# Side-chain changes in a nanobody designed against AP complex subunit sigma

The site on AP complex subunit sigma posed a mixed chemical problem. Aliphatic and aromatic side chains lay beside acidic residues and loops with exposed backbone, so a binder had to cover nonpolar surface while replacing the water around any polar group that it buried.

The target sequence was: MLRFVLLFSRQGKLRLQQWYRAGAERDKRKAARELMQAVLARKPKMCSFLEWGELKVVYKRYASLYFCCAIEGADNELLTLELIHRYVELLDKYFGSVCELDIIFNFEKAYFILDEFVMGGEIQDTSKKSVLKAIEQADLLQEEDESPRSVLEEMGLA

The starting nanobody (VHH) was: QVQLVETGGGLVQAGGSLRLSCAASGSTSNIALMGWFRQAPGKEREFVATIRWIGGRTYYADSVKGRFTISRDNGKNMVYLQMHSLKPEDTAIYYCAAWVRRDNEILSGTMYWGQGTQVTVSS

Residues were numbered sequentially along each chain, without an antibody scheme. All structures and all shifts in binding came from computation, and none was measured. Each variant was made from the best design so far, called the working design, and compared with it.

## p.Leu33Ile

The change p.Leu33Ile in the binder's CDR1 made predicted binding much weaker. Leu33 had only grazed target Cys99 and Asp102, and with isoleucine the nanobody could not be placed reliably. Isoleucine branches closer to the backbone than leucine, but such slight contacts did not explain the size of the loss. The starting design was retained.

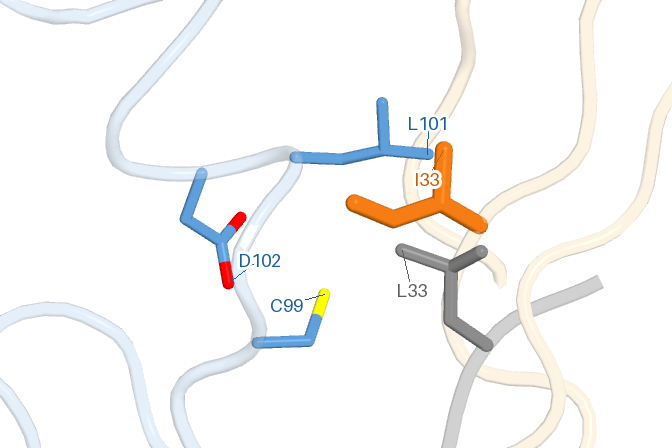
The p.Leu33Ile change, with the old side chain in gray, the new one in orange and target Cys99, Leu101 and Asp102 in blue. Only one of the repeated predictions is pictured each time, with dashes for its possible hydrogen bonds; only those that persist from model to model count as bonds in the text.

## p.Ile106Pro and p.Gly109Glu

Together, p.Ile106Pro and p.Gly109Glu in CDR3 left predicted binding essentially unchanged. Proline kept isoleucine's contacts with target Val88 and Asp92 but lost Glu89. Where glycine had no lasting partner, glutamate lay against target Cys99 and hydrogen-bonded to Ser64 and the Glu100 backbone. The nanobody shifted and traded contacts elsewhere, so gains and losses may have cancelled. Neither change was kept.

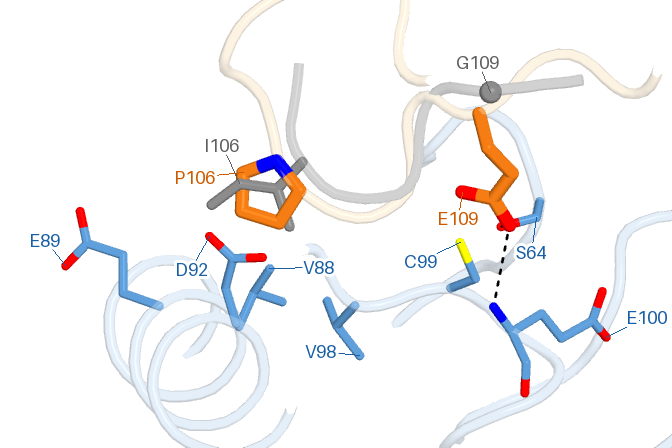
The p.Ile106Pro and p.Gly109Glu changes near target Ser64, Val88, Asp92, Cys99 and Glu100.

## p.Tyr59Arg

The CDR2 variant p.Tyr59Arg ranked far worse. Tyrosine had both rested against target Asn106 and hydrogen-bonded to it, whereas the arginine variant gave no dependable model of the complex. This design may have relied on that contact, although the cause could not be traced. The change was discarded.

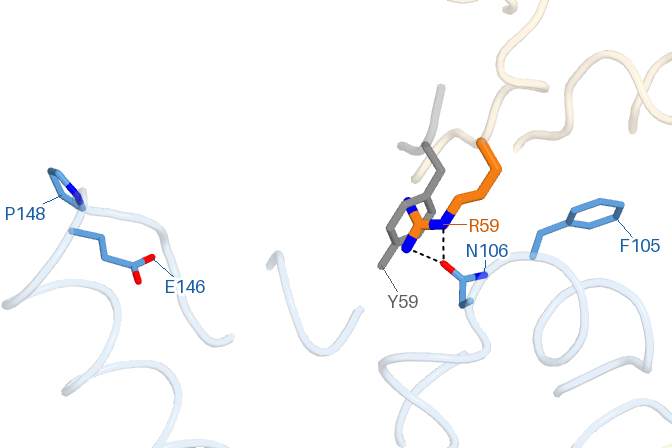
The p.Tyr59Arg change beside target Phe105, Asn106, Glu146 and Pro148.

## p.Arg52Gln and p.Ser108Phe

Combining p.Arg52Gln in CDR2 with p.Ser108Phe in CDR3 sharply reduced predicted binding. Binder Arg52 had formed a salt bridge with target Asp102 and hydrogen bonds to the backbone of Phe95, Gly96 and Ser97, while binder Ser108 had scarcely reached target Ala63. The variant had no credible binding geometry and was dropped. Neutral glutamine cannot form a salt bridge, but the bulky phenylalanine could also have been responsible.

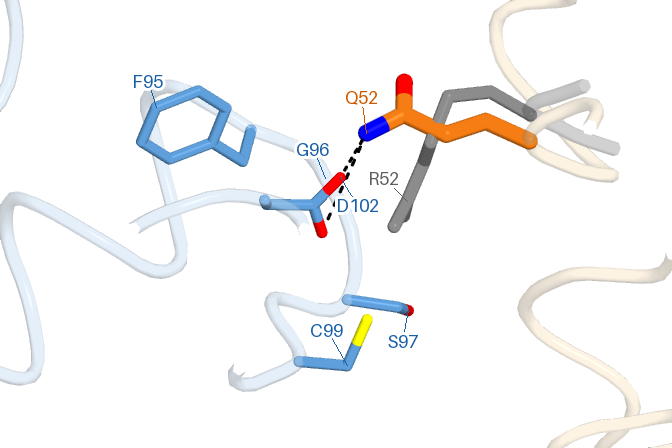
The p.Arg52Gln change with target Phe95, Gly96, Ser97 and Asp102.

## p.Ile106Pro, p.Leu107Phe and p.Gly109Glu

With p.Ile106Pro, p.Leu107Phe and p.Gly109Glu in CDR3, predicted binding was much stronger. Binder Leu107 had sat among target Tyr62, Leu65, Phe67, Val98 and Cys99. In a shifted pose, phenylalanine kept these neighbours, reached target Glu100 and Ile103, and made backbone-to-backbone hydrogen bonds with Ser64 and Val98. Binder Pro106 again met target Val88 and Asp92. Binder Glu109 touched target Cys99 and bonded to the Glu100 backbone, despite the nearby like charge.

The other two changes had been neutral as a pair, so the gain in this setting was attributable to Phe107, whose larger ring probably filled the hydrophobic pocket more completely. All three changes entered the working design.

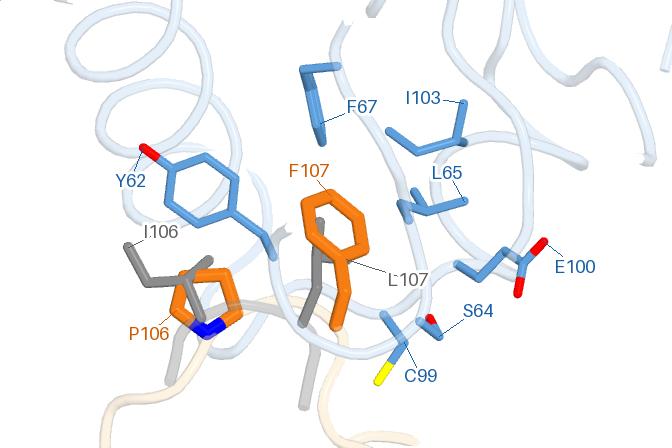
The p.Leu107Phe and p.Ile106Pro changes with target Tyr62, Ser64, Leu65, Phe67 and Ile103.

## p.Leu33Gly, p.Trp53Ser and p.Glu109Gly

The set p.Leu33Gly, p.Trp53Ser and p.Glu109Gly, spanning all three CDRs, was predicted to destabilize the complex severely. The glycines gave up packing against target Cys99 and the hydrogen bond to the Glu100 backbone. Binder position 53 had no consistent target contact before or after. The pose moved, and binder Arg52, Arg101 and Phe107 all lost hydrogen bonding to target backbone. Lost packing and looser loops were plausible causes, but no single change could be blamed. None was kept.

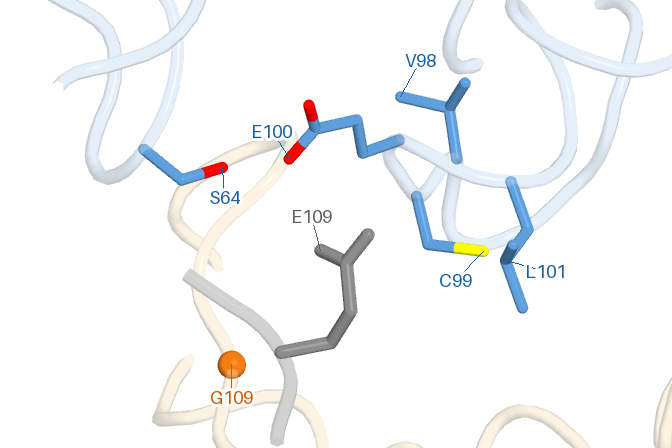
The p.Glu109Gly change near target Ser64, Cys99 and Glu100.

## p.Arg52Val

Predicted binding was greatly reduced by p.Arg52Val in CDR2. The short, nonpolar valine only brushed target Asp102, forfeiting arginine's salt bridge and its hydrogen bonds to the Phe95–Ser97 backbone. Binder Arg57 picked up contacts with target Phe95, but these did not compensate. The position appeared to need a long, positively charged donor, and arginine stayed.

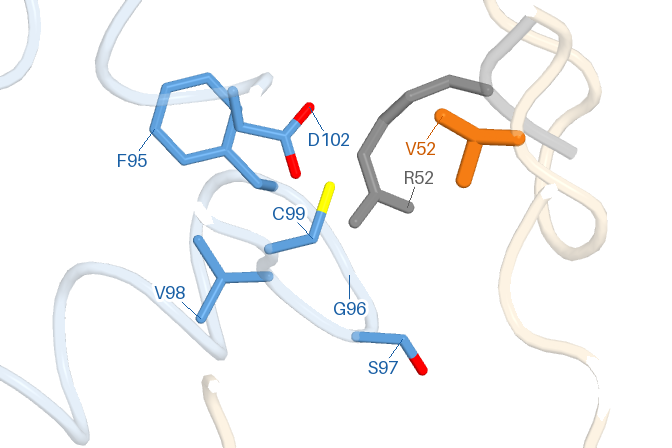
The p.Arg52Val change beside target Phe95, Gly96, Ser97 and Asp102.

## p.Leu33Ile with the revised CDR3

Made in the current working design, p.Leu33Ile improved predicted binding. Leucine had contacted target Cys99, and isoleucine added Leu101, extending the nonpolar contact. The same change had been very damaging in the starting design, which suggested that its value depended on the pose adopted with the revised CDR3. Ile33 was carried forward.

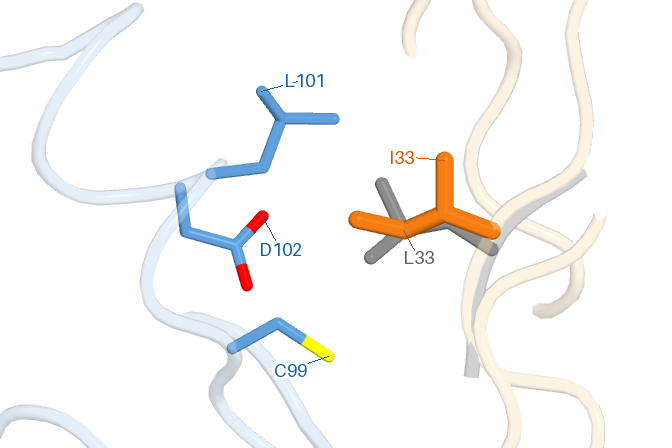
The p.Leu33Ile change with target Cys99, Leu101 and Asp102.

## p.Trp99Tyr

The CDR3 variant p.Trp99Tyr ranked worse. Both aromatic side chains lay against target Leu101, so the contacts alone did not account for the difference. The broader indole may have covered the leucine more fully. Tryptophan was retained.

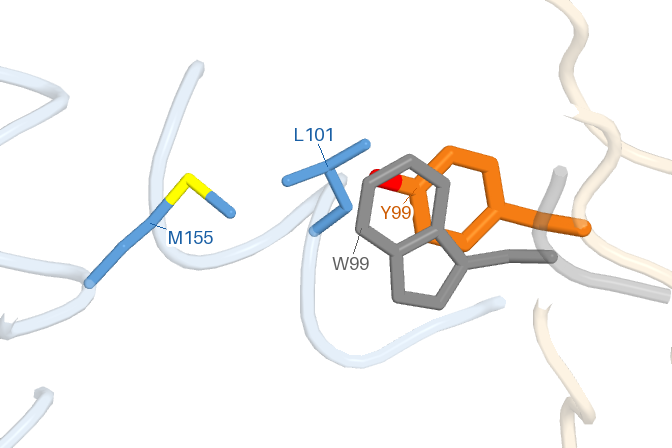
The p.Trp99Tyr change next to target Leu101 and Met155.

## p.Arg52Lys and p.Tyr59Arg

The CDR2 pair p.Arg52Lys and p.Tyr59Arg was predicted to stabilize the complex. Lysine preserved the salt bridge to target Asp102 and the hydrogen bonds to the Gly96 and Ser97 backbone, releasing Phe95 and packing against Asp102 instead. Binder Arg59 stayed on target Phe105 and exchanged tyrosine's Asn106 contacts for hydrogen bonds to the Phe105 and Glu146 backbone. Elsewhere, binder Ile54 met target Gly96, and binder Arg101 met target Cys99. Both changes were adopted, although this variant did not separate their effects.

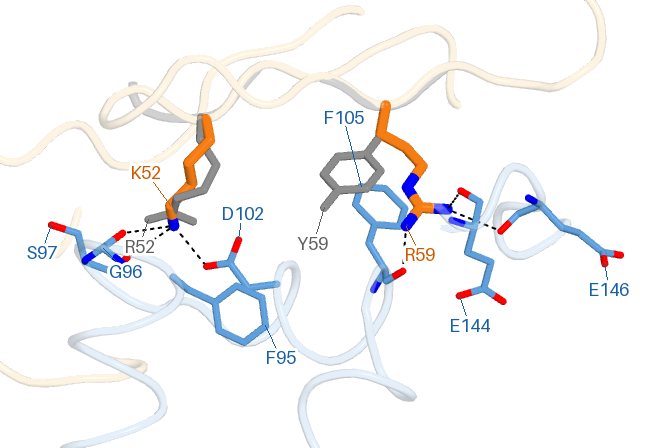
The p.Arg52Lys and p.Tyr59Arg changes, with the old binder laid onto the new pose, near target Gly96, Ser97, Asp102, Phe105 and Glu146.

## p.Arg59Tyr

After the reversion p.Arg59Tyr, predicted binding was about the same. Tyrosine remained against target Phe105 and recovered Asn106 in place of arginine's backbone hydrogen bonds. Either residue apparently served here by combining packing with a polar tip, which pointed to binder Lys52 as the source of the preceding gain. The working design kept Arg59.

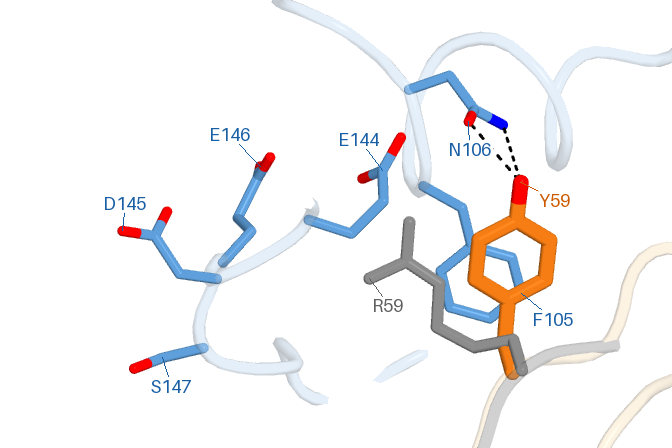
The p.Arg59Tyr change beside target Phe105, Asn106 and Glu146.

## p.Lys52Arg

The reversion p.Lys52Arg weakened predicted binding. Arginine held the salt bridge to target Asp102, but bonded to the backbone of Phe95 and Gly96 instead of Gly96 and Ser97. Binder Thr50 lost target Phe105 and binder Ile54 lost target Gly96, although binder Arg59 gained a salt bridge to target Asp145. Lysine's smaller charged group may have let CDR2 settle closer, and it was retained.

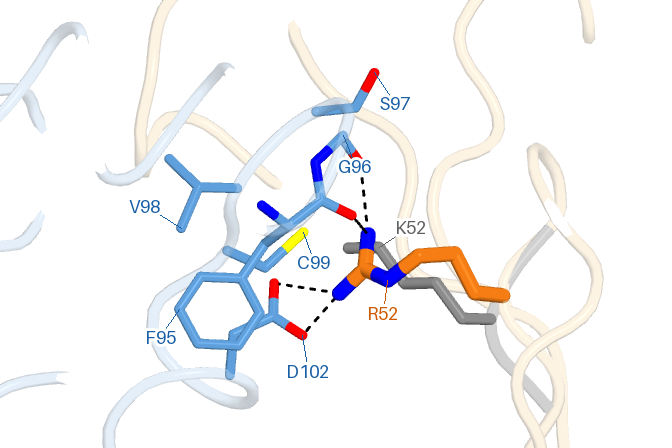
The p.Lys52Arg change with target Phe95, Gly96, Ser97 and Asp102.

## p.Ile33Ala, p.Thr50Ser and p.Phe107Leu

A variant carrying p.Ile33Ala, p.Thr50Ser and p.Phe107Leu, one in each CDR, ranked worse. Alanine hardly reached target Cys99 and Leu101, and serine lost threonine's contact with target Phe105. Leucine still occupied the pocket, but exchanged target Leu65 for Val88 and paired with the backbone of Ala63 instead of Ser64 and Val98. Each side chain had shrunk, so poorer packing was a likely cause, though the individual costs were unknown. The changes were set aside.

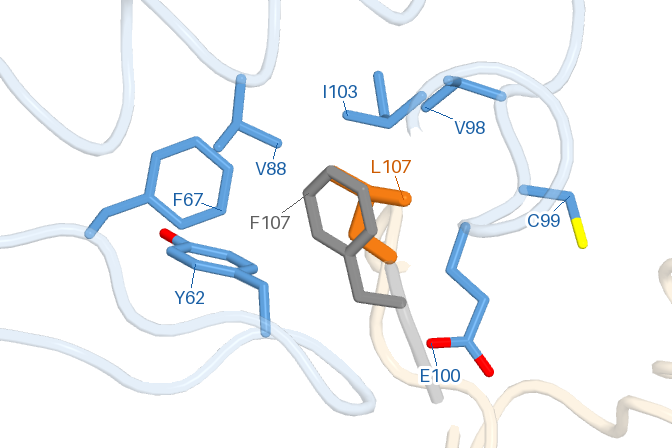
The p.Phe107Leu change among target Tyr62, Phe67, Val88, Val98 and Ile103.

## p.Ala32Gln and p.Phe107Val

Predicted binding was far weaker with p.Ala32Gln in CDR1 and p.Phe107Val in CDR3. Binder Ala32 had lain at the edge of target Ser97 and Cys99, while binder Phe107 had filled the pocket by target Tyr62 and Phe67. No reliable complex emerged for the variant. Valine may have been too short for the pocket, glutamine may have crowded the target loop, or both. The working design stood.

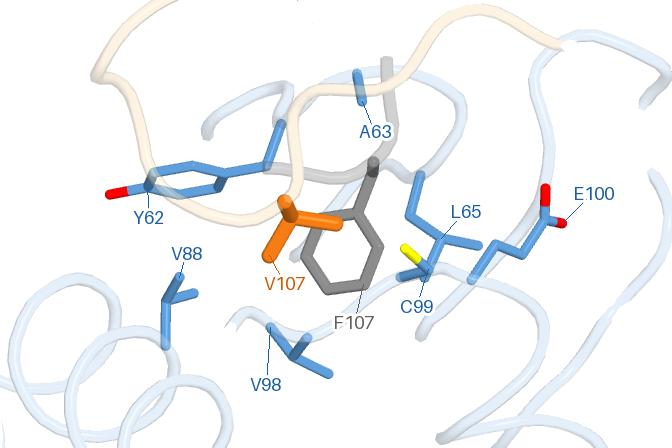
The p.Phe107Val change near target Tyr62, Leu65, Val88 and Val98.

## p.Lys52Arg and p.Ser108Gly

Pairing p.Lys52Arg in CDR2 with p.Ser108Gly in CDR3 left predicted binding roughly level. Arginine kept lysine's bonds to target Asp102, Gly96 and Ser97 and added Phe95, while binder Ile54 again lost target Gly96. Glycine, like serine, only skimmed target Ala63. Because p.Lys52Arg alone had been unfavorable, glycine may have offset its cost, though its own contacts did not show how. Neither change was adopted.

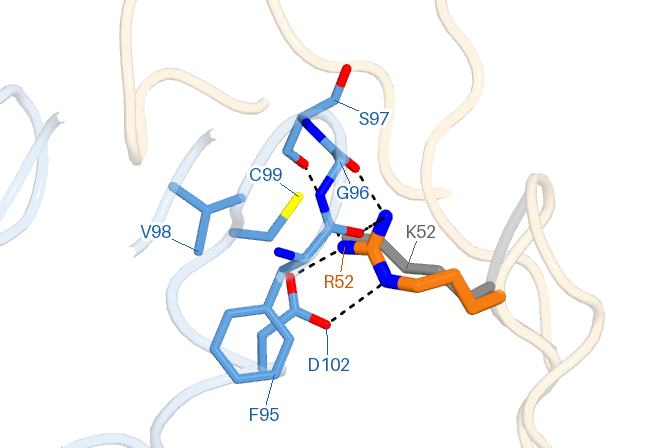
The p.Lys52Arg change alongside target Phe95, Gly96, Ser97 and Asp102.

## The resulting design

The best design overall carried p.Leu33Ile, p.Arg52Lys, p.Tyr59Arg, p.Ile106Pro, p.Leu107Phe and p.Gly109Glu. It ranked far better than the start, and its interface was modelled with confidence.

Its sequence was: QVQLVETGGGLVQAGGSLRLSCAASGSTSNIAIMGWFRQAPGKEREFVATIKWIGGRTRYADSVKGRFTISRDNGKNMVYLQMHSLKPEDTAIYYCAAWVRRDNEPFSETMYWGQGTQVTVSS

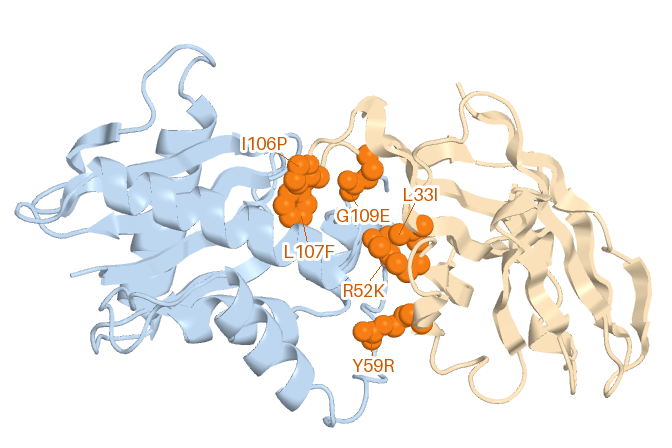
The whole complex, with the target in pale blue, the binder in pale orange and the side chains that differ from the start as orange spheres.

## What the predictions favored

The predictions favored two anchors on the binder. One was phenylalanine at 107, in the pocket lined by target Tyr62, Leu65, Phe67, Val98 and Ile103. The other was a positive side chain at 52, linking target Asp102 to the Gly96–Ser97 backbone, with lysine ahead of arginine when compared alone.

Around these, Ile33 and Trp99 of the binder were preferred for covering target Leu101, although isoleucine helped only after CDR3 had been revised. Binder position 59 accepted tyrosine or arginine against target Phe105 in the later design, whereas arginine was very costly in the starting one. Binder Pro106 and Glu109 accompanied Phe107 but had shown no benefit as a pair. The final model also joined binder Arg101 to target Asp92 by a salt bridge, and laid framework Phe37, Phe47 and Trp113 on the target's Val151–Leu152 patch, but no variant tested these positions.

The predictions argued against removing the charge at binder position 52 or reducing the ring at 99. Variants with smaller side chains at 33 or 107 also fared poorly, though always alongside other changes. Overall, they favored well-filled nonpolar contacts flanked by hydrogen bonds to exposed target backbone, with each change judged in the design that carried it.